Q: The target is vacuolar protein-sorting-associated protein 25 from Schizosaccharomyces.

Target sequence: MRVPSIYNFPPFFTRQLNDNTWHSQKAAWQMWILLWCRENRQTSITINPELLESSLLHNSTIHRTLPLSVFREIVEDMVKQNLAEWTEKRNPKDVFWVYWRSISEWGNMILKWLSDMGREGSICTFYELQEQYKEVDCLDEVLLHKVLELLMKKGNIELMKGSSGKYSGFKVLKA

Starting minibinder: GVEEIAEIIKNFSNDDDTDGVVQVVKEKAKKLSAEEIIELAFKNEEIQPEKAKKGLGNAEFQQKVVDVLFPLLIKAMQ

Predicted structure:
Amino acid sequence: MRVPSIYNFPPFFTRQLNDNTWHSQKAAWQMWILLWCRENRQTSITINPELLESSLLHNSTIHRTLPLSVFREIVEDMVKQNLAEWTEKRNPKDVFWVYWRSISEWGNMILKWLSDMGREGSICTFYELQEQYKEVDCLDEVLLHKVLELLMKKGNIELMKGSSGKYSGFKVLKA
Amino acid sequence: GVEEIAEIIKNFSNDDDTDGVVQVVKEKAKKLSAEEIIELAFKNEEIQPEKAKKGLGNAEFQQKVVDVLFPLLIKAMQ
């Protein structure tokens, strides 16, 4: 993938101490995180030592790596802005969703697809949805549920439980 | 260009007021491309100014240069 020029700017990888500089650095990192996730079709990131070897945090050309502690500062700021969301309710929090597409935008895409395919009044499983509409196959089960829950609150679908007692499909009410 | 600015950084002195040199760097760097700003950042890391010898003075000066380059690079990339 093509990287932004700031990725090759060595100070980009060092936590800047001046507040105005740090503000700019955070904004640039957030743009890079969103771009990287979109290009890799990743809706979540796990914060662990292996992440330090990834092209998200490590530039092998200039030999620079963003420390995980600084990455956590940036992610917390993303969460405050609703650009990301922790998957865990309790500490430790290590896995977060990255909203390079918002829950609302994902929902609108699913609604448009349901309408285009003439699915009003029919039942659709989560498996069937992701098998037939590959644009949303990058959503994990929990994130997909959150998107579909928004559609249920809007009156577009009704979530349905499978034999396991877990939600596994939905009835299309109004697409 | 970059070589002119690097020469200014190389020849600064503590008595000449670090802030004055940083202001000159800032004004001259505004005319640089993103690639030139990146090149200047590399040169800033490698330069050891002849008169910057008061403990951590070189590191503090290098950081002041970074503080003026960072926002310029972000603006140049937009």

A: All structures and binding changes here come from computer predictions of each variant, not from measurement.

Q: Is the binder edit Asn11→Asp bad news for predicted binding?

A: Yes, it suffers badly. Neither side chain at this helix 1 position steadily touches the target. Elsewhere, binder Ile74 leaves target Ile6 for Ala28, and binder Met77 reaches target Ala28 and Met31. The pose shifts, but the contacts don't reveal why.

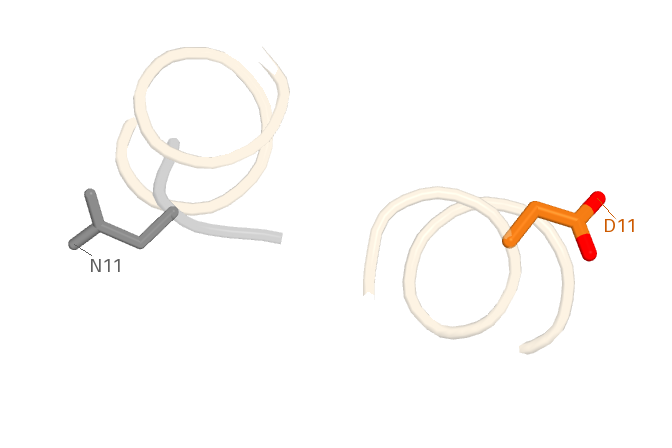
Asn11→Asp, with the old binder overlaid on the new pose and no target residue near enough to draw; close-ups show old side chains gray, new ones orange and target residues blue. Dashes in these pictures mark polar contacts in a single prediction; only those that persist from model to model count as bonds in the text.

Q: Is modelled binding lower or higher after Asp67→Lys?

A: Much lower. In helix 4, aspartate rests against target Asn18 and hydrogen-bonds to Thr21. Lysine keeps only the Asn18 contact, and binder Gln63 loses its hydrogen bond to target Gln16. A positive charge may suit this polar patch poorly.

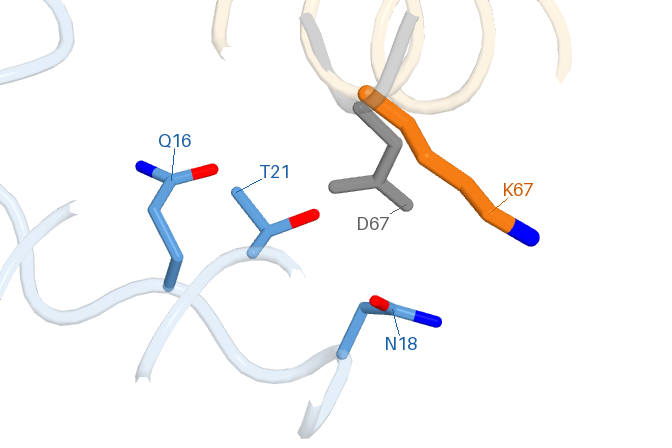
Asp67→Lys beside target Gln16, Asn18 and Thr21.

Q: What impact does Leu73→Lys have on predicted binding strength?

A: It decreases sharply. This helix 4 leucine lies against target Ile6 and Phe9. Lysine keeps Phe9 and hydrogen-bonds to Ser5 but gives up Ile6, while binder Asp67 loses target Thr21. The new bond probably cannot replace leucine's close hydrophobic fit.

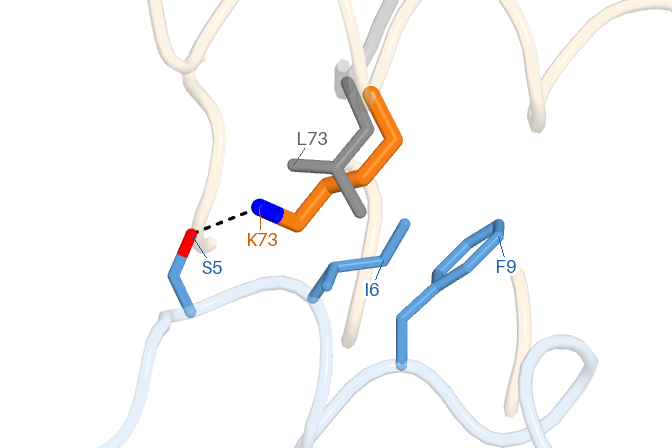
Leu73→Lys with target Ser5, Ile6 and Phe9.

Q: With Ala34→Lys + Phe42→Glu, should we expect the binder to improve?

A: No, expect a decline. Both sit in helix 3. Ala34 only grazes target Ser5, and lysine finds no steady partner. Phe42 covers target Pro10 and Ile62, whereas glutamate hydrogen-bonds to Ser5. The pose rearranges, with binder Glu50 replacing Glu45 in a salt bridge to target Arg64. Lost hydrophobic cover may contribute, but neither edit is isolated.

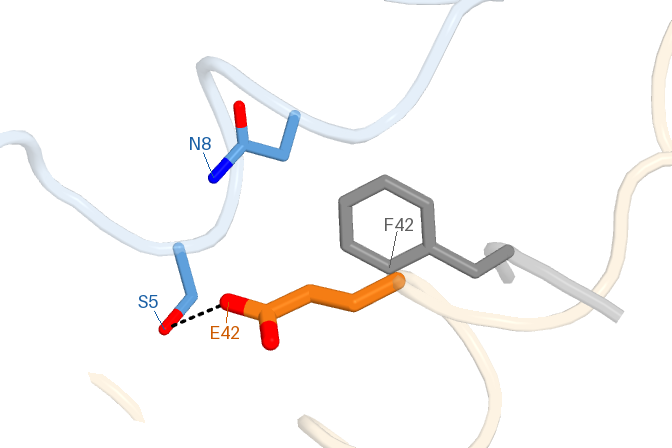
Phe42→Glu near target Ser5 and Asn8, with the old binder overlaid on the new pose.

Q: After Phe70→Ala, does predicted binding go down?

A: Yes, steeply. From helix 4, the ring nestles among target Ile6, Phe9, Pro11, Phe12, Gln16, Thr21 and Gln25. With alanine, no reliable bound arrangement emerges, presumably because a methyl group leaves that pocket empty.

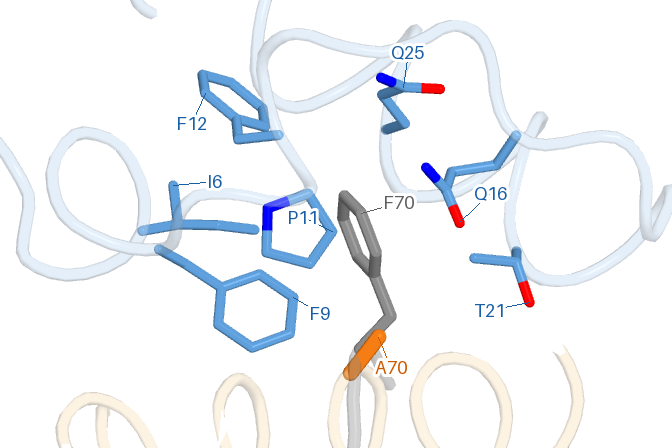
Phe70→Ala with target Ile6, Phe9, Pro11, Phe12, Gln16, Thr21 and Gln25.

Q: Is Leu73→Ile a predicted upgrade or downgrade?

A: A large downgrade, with no dependable placement of the binder. Isoleucine is also hydrophobic, but branches next to the backbone and is less comfortable in helices. The fit against target Ile6 and Phe9 seems to require leucine's shape.

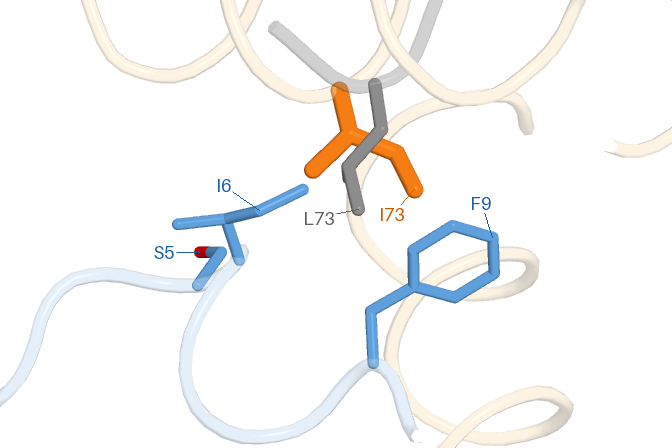
Leu73→Ile near target Ser5, Ile6 and Phe9.

Q: Is Ile38→Ser + Ile74→Asn bad news for modelled binding?

A: No, it's neutral news, and the starting design remains the running best. In helix 3, Ile38 touches target Ser5, Asn8 and Phe9; serine instead hydrogen-bonds to the Ser5 backbone. In helix 4, Ile74 touches target Ile6 and Ser24; asparagine stays against Ser24 and bonds to its backbone. These hydrogen bonds may offset the lost packing.

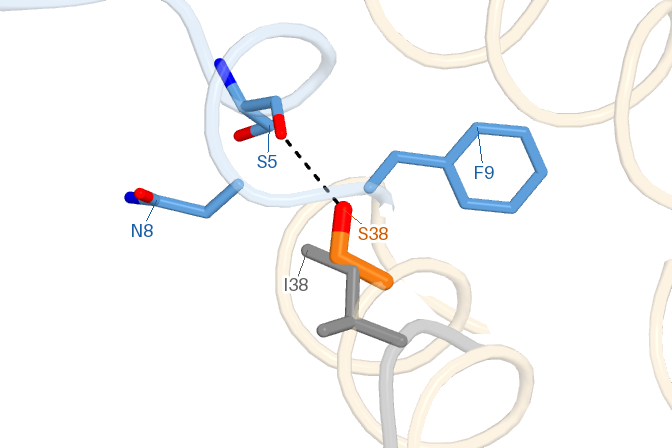
Ile38→Ser with target Ser5, Asn8 and Phe9.

Q: Does Ile38→Met + Ile74→Asp leave predicted binding lower or higher?

A: Far lower. Methionine keeps isoleucine's partners, but aspartate merely brushes target Ile6, Ser24, Ala27 and Ala28. Unlike asparagine, it brings a charge to this partly hydrophobic surface and makes no backbone hydrogen bond. That makes it the likelier cause, though the edits come together.

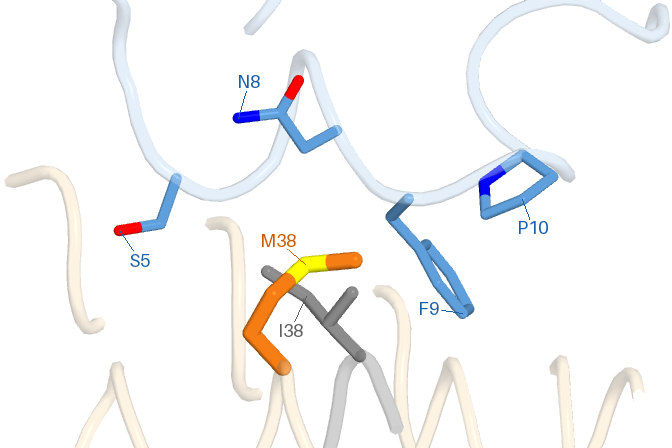
Ile38→Met with target Ser5, Asn8, Phe9 and Pro10.

Q: How does Val66→Thr affect computed binding strength?

A: It increases greatly, making this the running best. Both side chains sit against target Pro11 from helix 4. Threonine keeps valine's shape while swapping a methyl for a hydroxyl, which may suit a partly exposed spot. No new hydrogen bond appears, and binder Met77 loses target Pro4, so the contacts leave the gain unexplained.

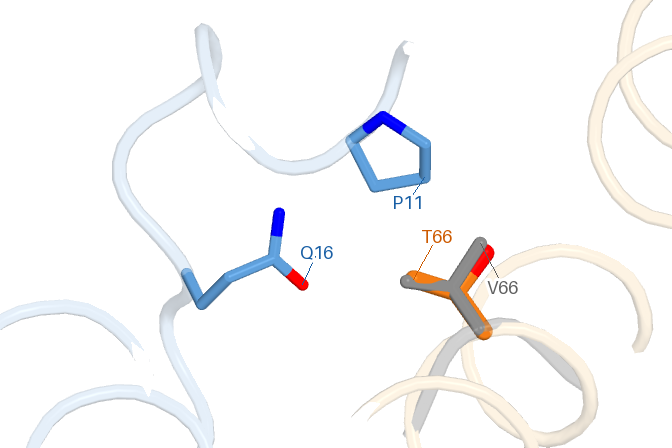
Val66→Thr beside target Pro11 and Gln16.

Q: If we add Thr18→Ile + Phe70→Trp, should we expect improvement?

A: Yes, improvement is expected, and both join Thr66 in the running best. Binder position 18, in helix 2, has no steady target contact either way. Tryptophan keeps all of phenylalanine's partners and adds a hydrogen bond to target Ser24, although binder Leu69 and Ile74 lose their contacts. The larger ring, with its NH donor, plausibly drives the gain, but an indirect effect of Ile18 remains possible.

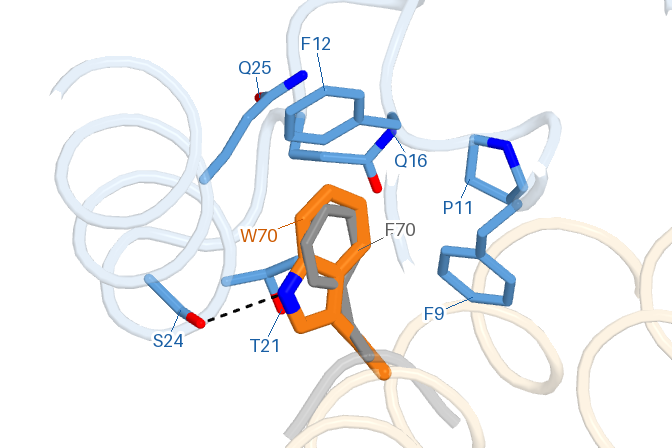
Phe70→Trp among target Phe9, Pro11, Phe12, Gln16, Thr21, Ser24 and Gln25.

Q: Does modelled binding go down after Ala41→Ile?

A: Yes, far below the running best. This helix 3 alanine sits against target Phe9, and isoleucine yields no trustworthy pose. There is probably too little room for a bigger side chain.

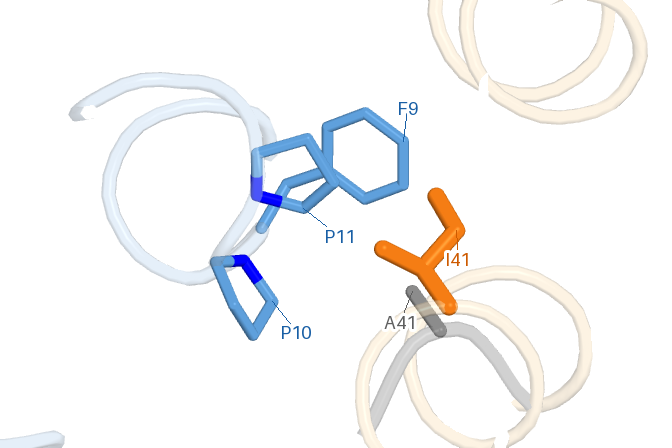
Ala41→Ile overlaid on the earlier pose, with target Phe9, Pro10 and Pro11.

Q: For predicted binding, is Gln23→Glu an upgrade or a downgrade?

A: Neither; it's a sideways move and isn't kept. This helix 2 position makes no steady target contact with either residue, so the added charge apparently matters little.

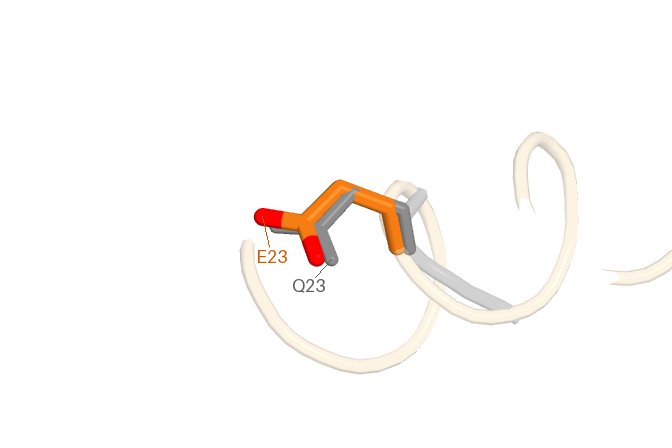
Gln23→Glu, with no target residue near enough to draw.

Q: Is Ala41→Met + Leu73→Ala bad news for computed binding?

A: Yes, it suffers heavily. Methionine reaches target Pro11 as well as Phe9, while Ala73 keeps Phe9 but loses Ile6. Binder Ile38 also leaves target Ser5 and Asn8. Crowding at 41 and a gap at 73 would both fit earlier rounds, and either could be responsible.

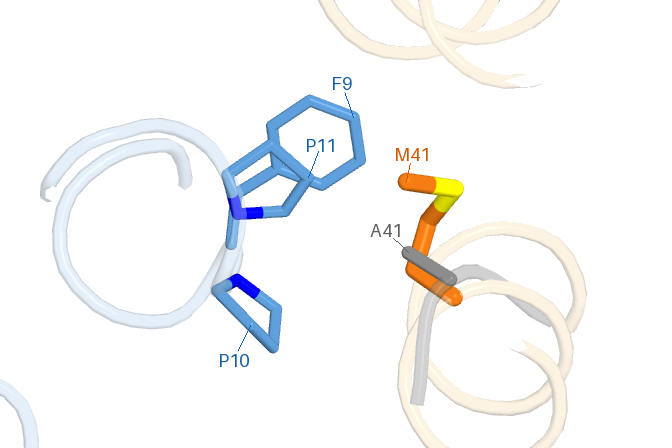
Ala41→Met with target Phe9, Pro10 and Pro11.

Q: Is predicted binding lower or higher with Glu45→Tyr?

A: Much lower. Helix 3's glutamate forms a salt bridge with target Arg64. Tyrosine replaces it with a hydrogen bond and leans on Pro10 and Pro11, while binder Ile38 loses target Ser5, Asn8 and Phe9. The ring may displace the helix while leaving the arginine without a charged partner.

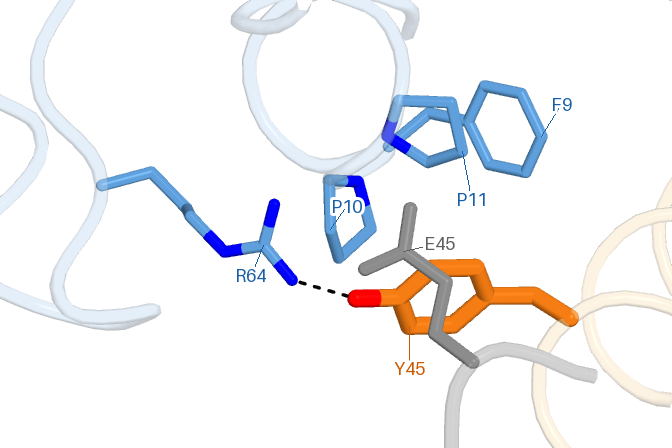
Glu45→Tyr with target Phe9, Pro10, Pro11 and Arg64.

Q: What does Asp67→Glu do to modelled binding strength?

A: It is essentially unaffected, so Asp67 stays. Glutamate keeps target Asn18 but loses the Thr21 hydrogen bond, and binder Gln63 loses its bond to target Gln16. Lysine lost those same bonds in an earlier background and fared far worse, suggesting that charge matters more here.

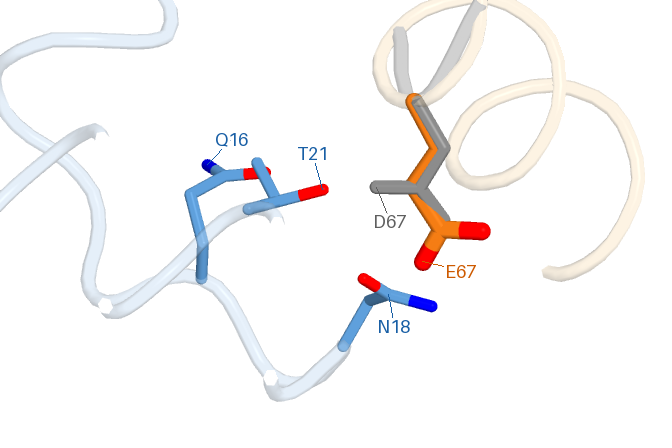
Asp67→Glu beside target Gln16, Asn18 and Thr21.

Q: Should we expect Gln63→Arg to improve the binder?

A: No, expect no meaningful change; Gln63 stays. This helix 4 position trades its hydrogen bond to target Gln16 for packing against Leu17, another sign that the bond is dispensable.

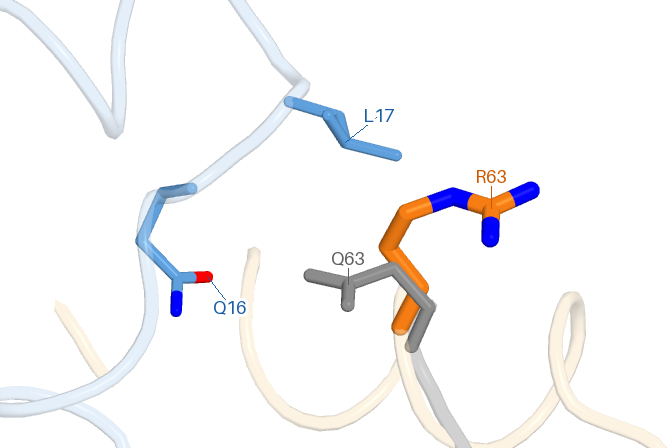
Gln63→Arg with target Gln16 and Leu17.

Q: After Phe42→His + Glu45→Ile, does predicted binding go down?

A: No, it stays level, and neither edit is kept. Histidine holds target Ile62 but loses Pro10, and isoleucine has no steady partner. Binder Glu46 takes over the salt bridge to target Arg64, while binder Ile47 reaches target Pro11 and Thr14. These neighbours appear to compensate.

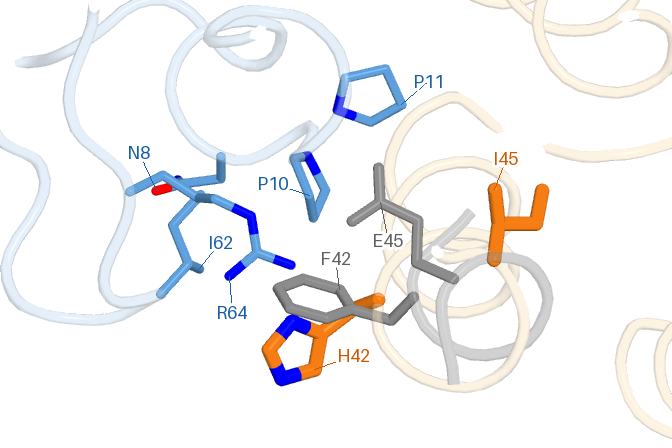
Phe42→His + Glu45→Ile with target Asn8, Pro10, Pro11, Ile62 and Arg64.

Q: Which design comes out best overall?

A: The one carrying Thr18→Ile + Val66→Thr + Phe70→Trp. It has a confidently modelled interface and is predicted to bind far better than the start.

Final sequence: GVEEIAEIIKNFSNDDDIDGVVQVVKEKAKKLSAEEIIELAFKNEEIQPEKAKKGLGNAEFQQKVTDVLWPLLIKAMQ

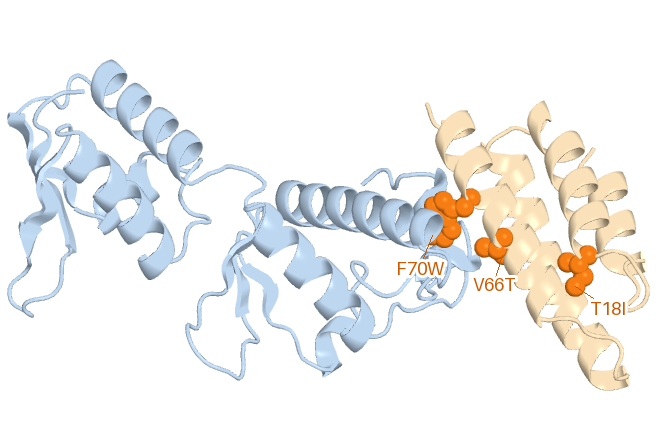
The final complex, target pale blue and binder pale orange, with side chains that differ from the start as orange spheres.

Q: What does this target want from a binder?

A: The predictions favor helices 3 and 4 gathered around target Ile6, Phe9 and Pro11. On the binder, that means a large aromatic at 70, with tryptophan also bonding to target Ser24, plus leucine at 73, small alanine at 41 and threonine at 66. They also favor an acidic residue at 67 and a glutamate at or beside 45 for target Arg64. Position 63 is more forgiving, and 38 and 74 tolerate a neutral polar pair.

They argue against emptying the pocket at 70, enlarging 41, reshaping 73, or placing lysine at 67, tyrosine at 45 or aspartate at 11. Glutamate at 42 and aspartate at 74 are also suspect, though each appears only in a paired edit.